The target is a DUF4387 domain-containing protein from Paracoccaceae.

Target sequence: MARLGDVAVKVRSKNAGPFWVTIDIFCGSAKAFDRVRAAITAERAAEVLQTPTQTLKRFEIPDLKVVKLSIPRPAVQGTVADRDMHGAALGALMAEVEI

Starting minibinder sequence: SEEKLLALYEDFGDALDRLDAEIDKAPTKANKRKYNNTLLRYGRKLKKLAGWTTEVDKKKGEISFFSAKGRFLFLFRFGPVN

Here is the predicted structure of the unmutated complex.
Amino acid sequence: MARLGDVAVKVRSKNAGPFWVTIDIFCGSAKAFDRVRAAITAERAAEVLQTPTQTLKRFEIPDLKVVKLSIPRPAVQGTVADRDMHGAALGALMAEVEI
Amino acid sequence: SEEKLLALYEDFGDALDRLDAEIDKAPTKANKRKYNNTLLRYGRKLKKLAGWTTEVDKKKGEISFFSAKGRFLFLFRFGPVN
Repeated sequence: MARLGDVAVKVRSKNAGPFWVTIDIFCGSAKAFDRVRAAITAERAAEVLQTPTQTLKRFEIPDLKVVKLSIPRPAVQGTVADRDMHGAALGALMAEVEI
Repeated sequence: SEEKLLALYEDFGDALDRLDAEIDKAPTKANKRKYNNTLLRYGRKLKKLAGWTTEVDKKKGEISFFSAKGRFLFLFRFGPVN
């Protein structure tokens, strides 16, 4: 088994409008893409990110070898910087998954 | 090329992320319009570079992206301007 962040080129999270946080898994090769898309199911990603499976959207972008996850933005009290820190934590959490 | 498409995709994500921060600070109609216009501008860039197409569902506030062959790729949600 290997750490997702070591299999992928990078794992990045971003805000996607007022309602969503997205996590892009940039796989970098066809081999890595096939491995990641097989291991990171919607159900597993939802479990890792602590959101109900039906709230998570999972996309595959083969042209880029990207697996994209979108979850509802958690309710965050505080500044924009506090919310950005929460988003970065989600990407880091996904990067630690063993696959 | 895949490298150019990846760069454009990352630029797209970075541009929207920056605009989301602006909207969080000042949720004005102008800033929301800028977000929506940026979605459309990058949709045109992605079409020119890779033949991707978009579909807007105004009722749901969604814009869906499709590959040149019509494969659904991903979507973004956006808010109404008015």

All structures and binding outcomes here are computed predictions, not measurements.

## Variant 1

Q: What does L5F do in the binder's first helix?

A: It ranks far lower than the starting design, which remains the working design. Phenylalanine meets target L64 just as leucine does, but binder W52 loses its hydrogen bond to target D63, and binder R71 its salt bridge to target E60. The larger ring may shift the binder, although new contacts at binder R77 complicate the picture.

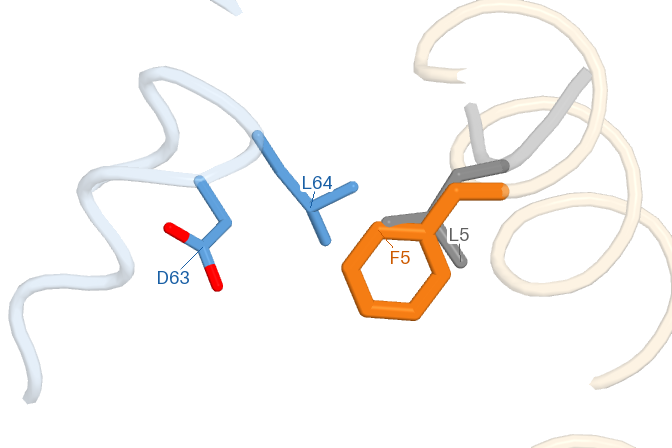
L5F beside target D63 and L64, with the old side chain gray, the new one orange and target residues blue. The close-ups each come from a single predicted structure, whose polar contacts are dashed; only those that persist from model to model count as bonds in the text.

## Variant 2

Q: How does Y9L, one helical turn along, fare?

A: It is predicted to be severely damaging. Binder Y9 hydrogen-bonds to target D24 and K68 while its ring rests against F26, I61 and L64. With leucine, the binder cannot be placed reliably, suggesting that hydrophobicity alone is not enough here.

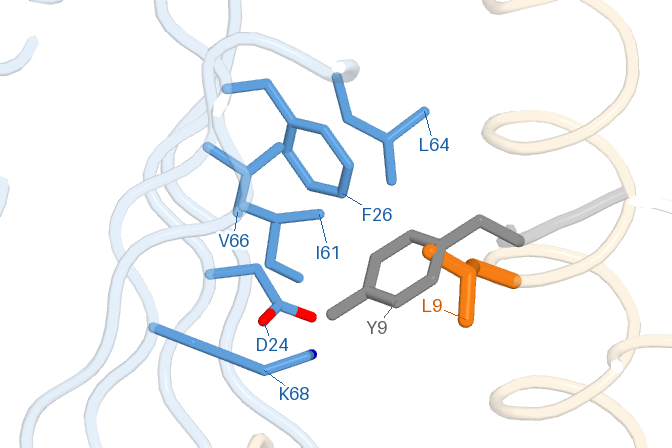
Y9L among target D24, F26, I61, L64 and K68.

## Variant 3

Q: What comes of D17Y+L73T, in the first helix and third strand?

A: The pair ranks lower. Binder D17 hydrogen-bonds to the backbone of target N15, whereas tyrosine leans on target K14 instead. Binder position 73 only grazes the target with either side chain. The lost bond may matter, but this variant cannot separate the changes.

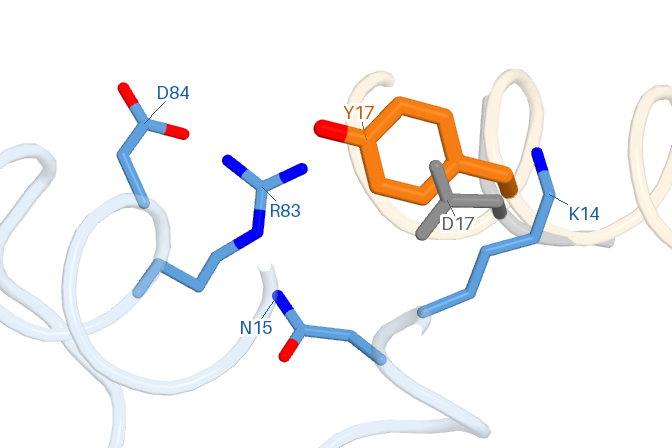
D17Y near target K14, N15, R83 and D84.

## Variant 4

Q: Where does L6Y+R77V, in the same helix and strand, rank?

A: It is inferior by the score. Binder L6 touches both F26 and L64 on the target, while tyrosine keeps only F26. Valine at binder position 77 preserves the contact with target W20. A poorer fit to the hydrophobic patch is plausible, though either change could be responsible.

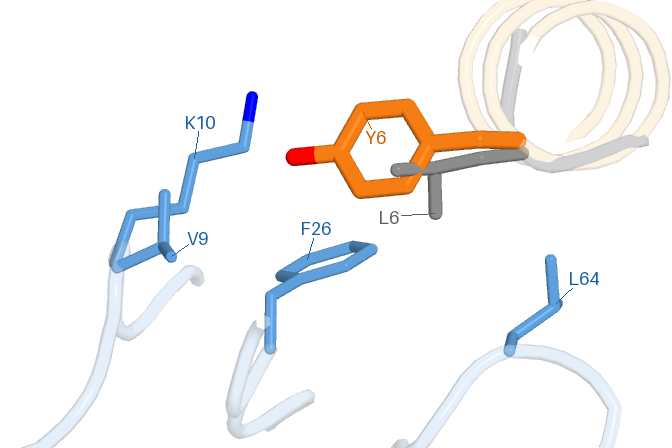
L6Y with target V9, K10, F26 and L64.

## Variant 5

Q: What happens when R71E reverses a charge in a binder loop?

A: Predicted affinity is higher, and this becomes the working design. Arginine forms a salt bridge with target E60 and lies against P62, while glutamate makes no lasting contact. Elsewhere, binder R77 gains a hydrogen bond to the backbone of target T55 and a contact with K57. Those gains may contribute, since the local contacts do not explain the result.

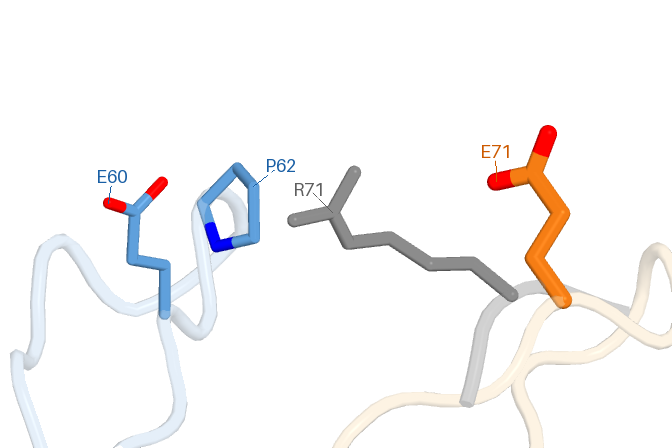
R71E beside target E60 and P62.

## Variant 6

Q: How does the design respond to G13P+L73M, in the first helix and third strand?

A: It ranks far lower. Binder G13 and L73 only brush the target, yet the variant has no dependable bound model. Proline lacks the backbone amide hydrogen that a helix uses, so it may distort the helix carrying binder Y9. A contribution from methionine cannot be excluded.

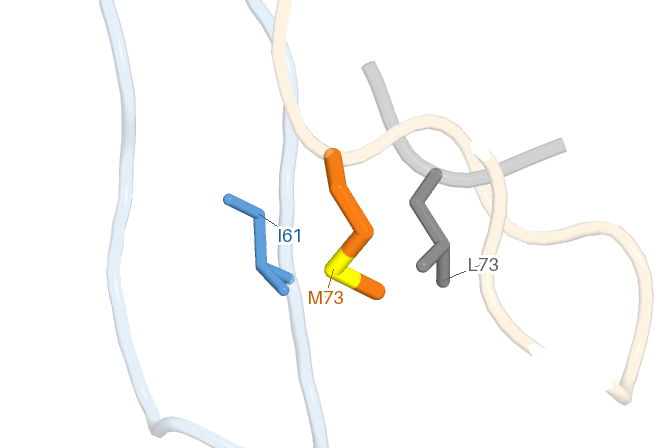
L73M near target I61, with the variant laid onto the earlier design's pose.

## Variant 7

Q: What is the effect of D14L in the first helix?

A: It is predicted to be tolerated, ranking about the same, and is not carried forward. Binder D14 forms a salt bridge with target K14, which leucine scarcely reaches. That charge pair appears dispensable, perhaps because water competes for both partners.

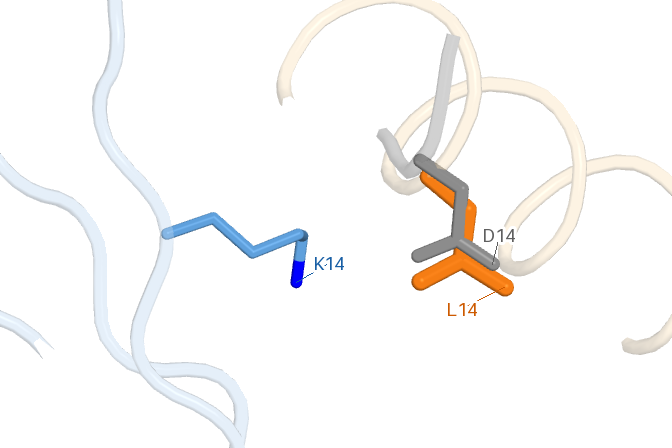
D14L next to target K14.

## Variant 8

Q: What about L75A+R77F, both in the third strand?

A: Predicted affinity is lower. Alanine keeps leucine's contact with target F59 but loses K57. Phenylalanine lies against target W20, K57, F59 and S70, but cannot make arginine's hydrogen bonds to T55 and S70. Binder D14 and D17 also lose polar contacts, so the cost may be spread over several sites.

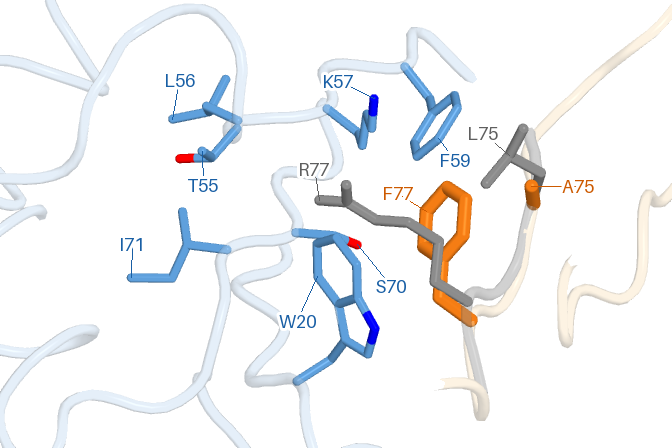
L75A+R77F with target W20, T55, K57, F59 and S70.

## Variant 9

Q: How do the neighbouring changes L75A+F76E compare with the working design?

A: Together they are predicted to be damaging. Binder F76 only skims target A16, and glutamate there gains a salt bridge to target K68. Alanine, however, gives up most of leucine's contact with target K57 and F59, and binder D14 and D17 again lose polar contacts. These losses may outweigh the new charge pair.

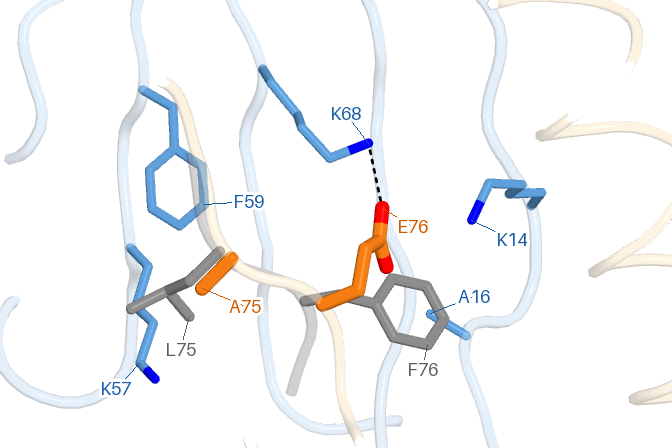
L75A+F76E with target A16, K57, F59 and K68.

## Variant 10

Q: What follows from L6H+F74V, in the first helix and third strand?

A: The variant is far inferior by the score. Histidine hydrogen-bonds to the backbone of target L64 but loses leucine's contact with F26. Valine still reaches target F59, I61 and K68, though it has less surface to offer than phenylalanine. Both changes plausibly thin the hydrophobic centre of the interface.

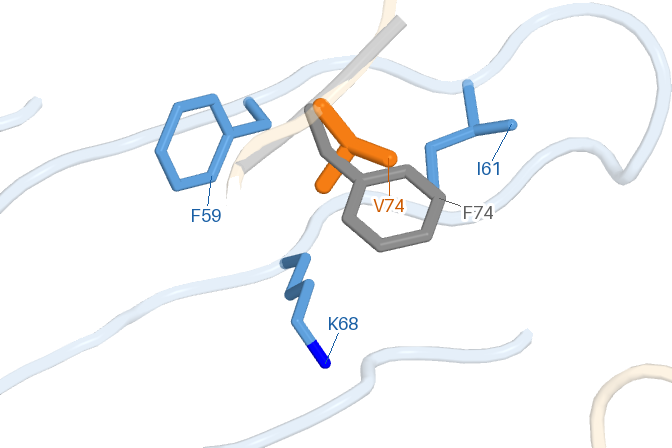
F74V against target F59, I61 and K68.

## Variant 11

Q: How does L6Y+V81I, pairing the first helix with the binder's tail, turn out?

A: Predicted affinity is much lower. Tyrosine touches target K10 and F26 but again loses L64. Isoleucine keeps valine's contacts with target W20 and P72 and adds F19. Suspicion falls on binder position 6, although its replacement is not tested alone.

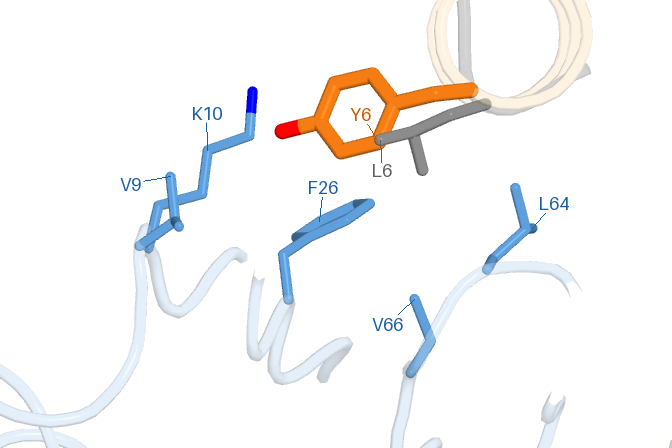
L6Y among target K10, F26, L64 and V66.

## Variant 12

Q: What does D17Y do by itself?

A: It is predicted to be strongly damaging. Tyrosine stays against target K14 and finds a hydrogen bond to D84, but gives up the one to the N15 backbone. Binder R77 also loses its bonds to the target backbone. The short aspartate seems to seat the first helix in a way the bulky ring cannot.

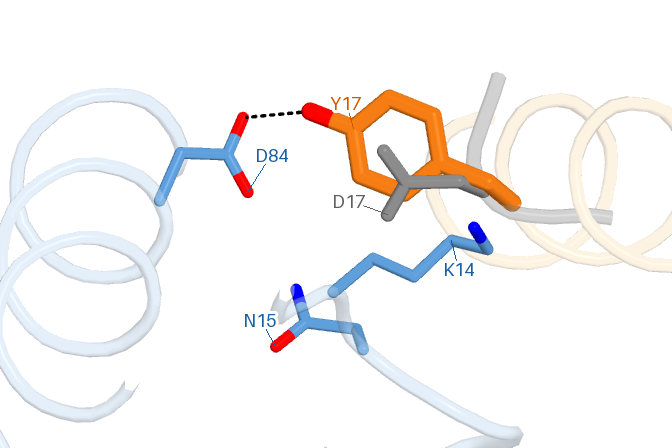
D17Y with target K14, N15 and D84.

## Variant 13

Q: Where does Y9V+F72Y, in the first helix and a loop, land?

A: It ranks far lower. No trustworthy bound arrangement emerges, so it is unclear whether tyrosine would keep binder F72's contact with target F59. Valine lacks both the ring and the hydroxyl of binder Y9, and the similar result with Y9L makes it the likelier cause.

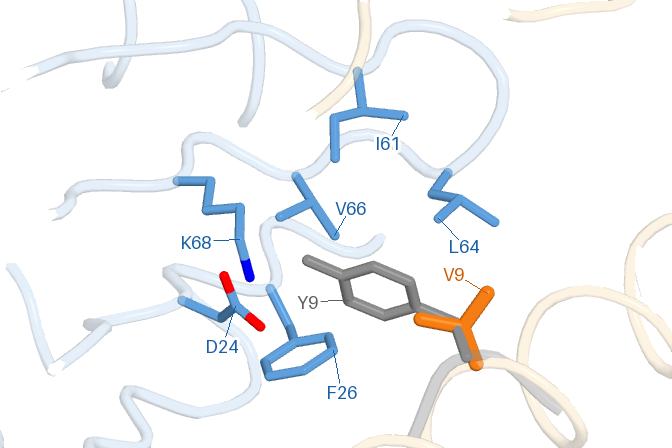
Y9V near target D24, F26 and K68, with the variant laid onto the earlier design's pose.

## Variant 14

Q: What results from the loop changes E71R+G79V?

A: The pair is predicted to be advantageous and becomes the working design. Arginine restores the contacts with target E60 and P62. Binder G79 makes a backbone hydrogen bond to target W20, while valine instead sits against P18, a natural partner for a small hydrophobic side chain. Because position 71 has reverted, this design differs from the start only by G79V, which therefore accounts for its advantage over the start.

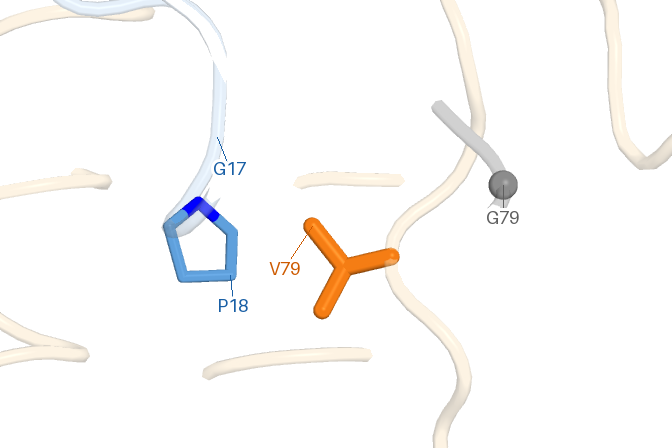
G79V beside target G17 and P18, with the old binder laid onto the new pose.

## Variant 15

Q: How does Y9K+W52L, in the first helix and a loop, perform?

A: By the score, it is greatly inferior. Binder W52 touches target I61 and hydrogen-bonds to D63, next to the site of binder Y9. With both rings gone, the binder's placement is uncertain. Lysine may also be repelled by target K68, though neither change is isolated.

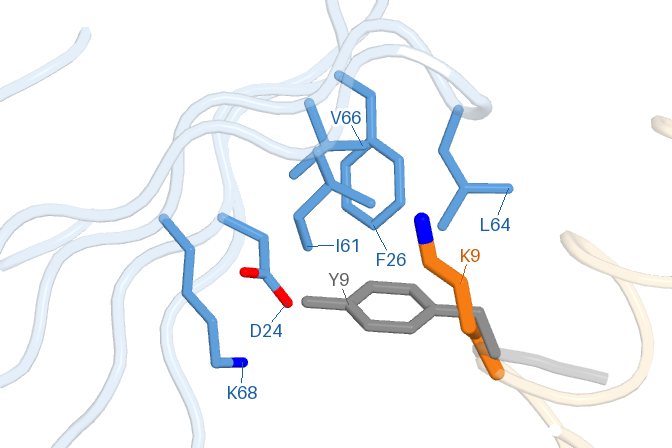
Y9K near target D24, F26 and K68, with the variant overlaid on the earlier design's pose.

## Variant 16

Q: What if Y9W exchanges one aromatic side chain for another?

A: Predicted affinity is far lower. Tryptophan retains the hydrogen bond to target D24 and the contacts with F26, I61 and L64, but loses the bond to K68. Binder D17 also lets go of target K14 and N15. The site seems to need tyrosine's size and its hydroxyl, which can both donate and accept a hydrogen bond.

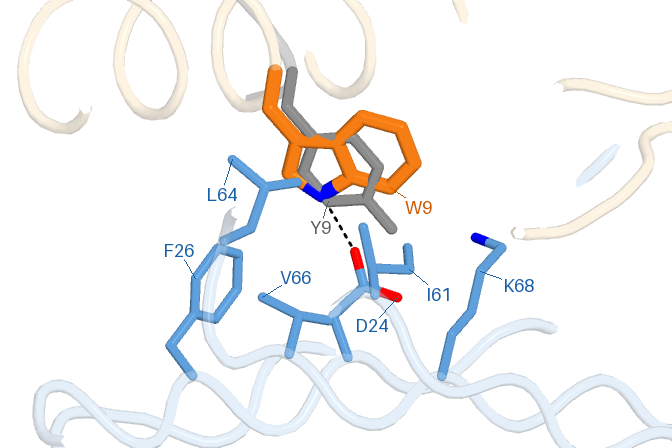
Y9W among target D24, F26, I61, L64 and K68.

## Variant 17

Q: What is the outcome of D20S+F76E, in the first helix and third strand?

A: It is superior by the score, and both changes join the working design. Serine gives up aspartate's salt bridge to target R73 but hydrogen-bonds to the backbone of N15 as well as G17. Glutamate trades phenylalanine's contacts with target A16 and K68 for a salt bridge to K68. Binder I23 and Y35 gain contacts with target P18 and A16 respectively, suggesting a closer fit along that loop. Neither change can take sole credit.

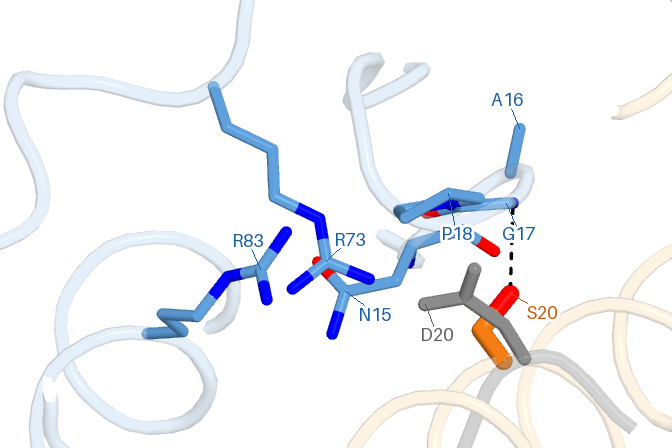
D20S with target N15, A16, G17, P18 and R73.

## Variant 18

Q: How does L75A+R77F fare in this working design?

A: It ranks about level and is not kept. Alanine again holds target F59 and loses K57, while phenylalanine preserves the contacts with W20 and K57. Here binder R77 bonds to target S70 but has no bonds to the target backbone, and it sits near the like charge of K57. That may explain why the pair costs less than in variant 8.

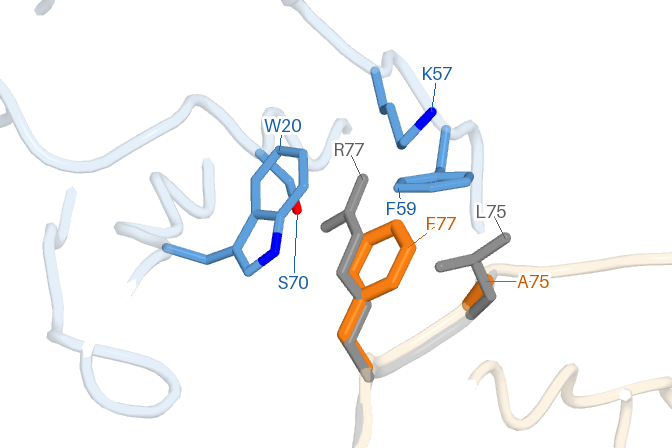
L75A+R77F with target W20, K57, F59 and S70.

## Variant 19

Q: What does R77F do alone?

A: It is predicted to be tolerated, with no clear gain, so the working design keeps arginine. The ring rests against target W20 and K57. Losing the hydrogen bond to target S70 may be offset by relieving the repulsion with K57.

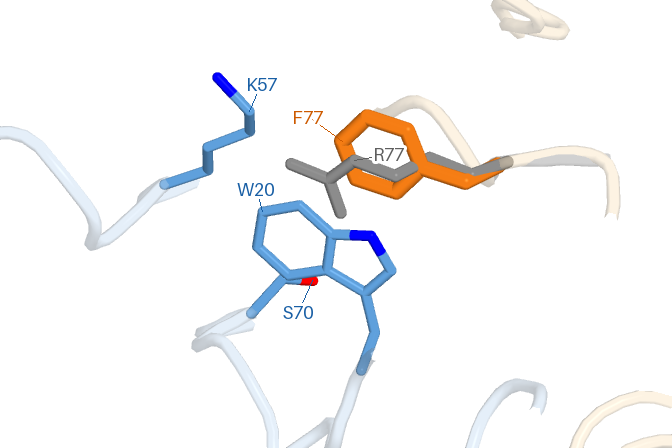
R77F beside target W20, K57 and S70.

## What the predictions favor

The best design overall is variant 17, which carries D20S+F76E+G79V and ranks far higher than the start.

Final sequence: SEEKLLALYEDFGDALDRLSAEIDKAPTKANKRKYNNTLLRYGRKLKKLAGWTTEVDKKKGEISFFSAKGRFLFLERFVPVN

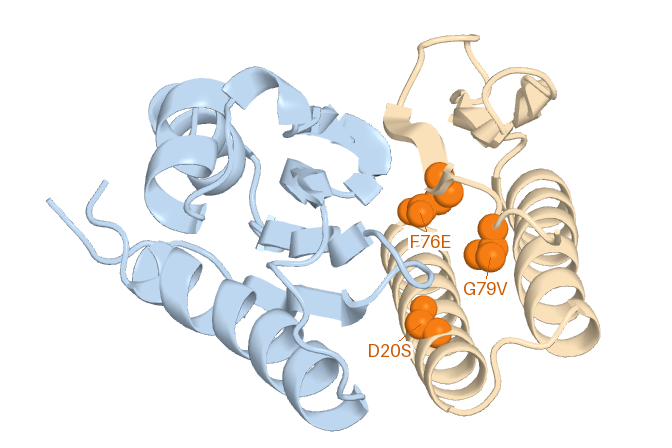
The final complex, with the target pale blue, the binder pale orange and side chains that differ from the start as orange spheres.

Above all, the predictions favor tyrosine at binder position 9, linking target D24 and K68 while covering F26, I61 and L64. Around it they favor leucine at binder positions 5 and 6 and phenylalanine at 74, although the evidence for 6 and 74 comes from paired changes.

Along the target loop from N15 to P18, they favor short polar side chains that bond to the backbone, as binder D17 and S20 do, and valine at binder position 79 against target P18. Binder E76 opposite target K68 is favored together with S20, but not when paired with L75A. Binder position 14 accepts leucine, and 77 accepts phenylalanine in the final design.

The predictions argue against replacing binder Y9, placing bulky rings at positions 5 and 17 and probably 6, or, more tentatively, putting proline in the first helix. A salt bridge alone is a poor guide, since those at binder positions 14 and 71 can be lost without lowering predicted affinity.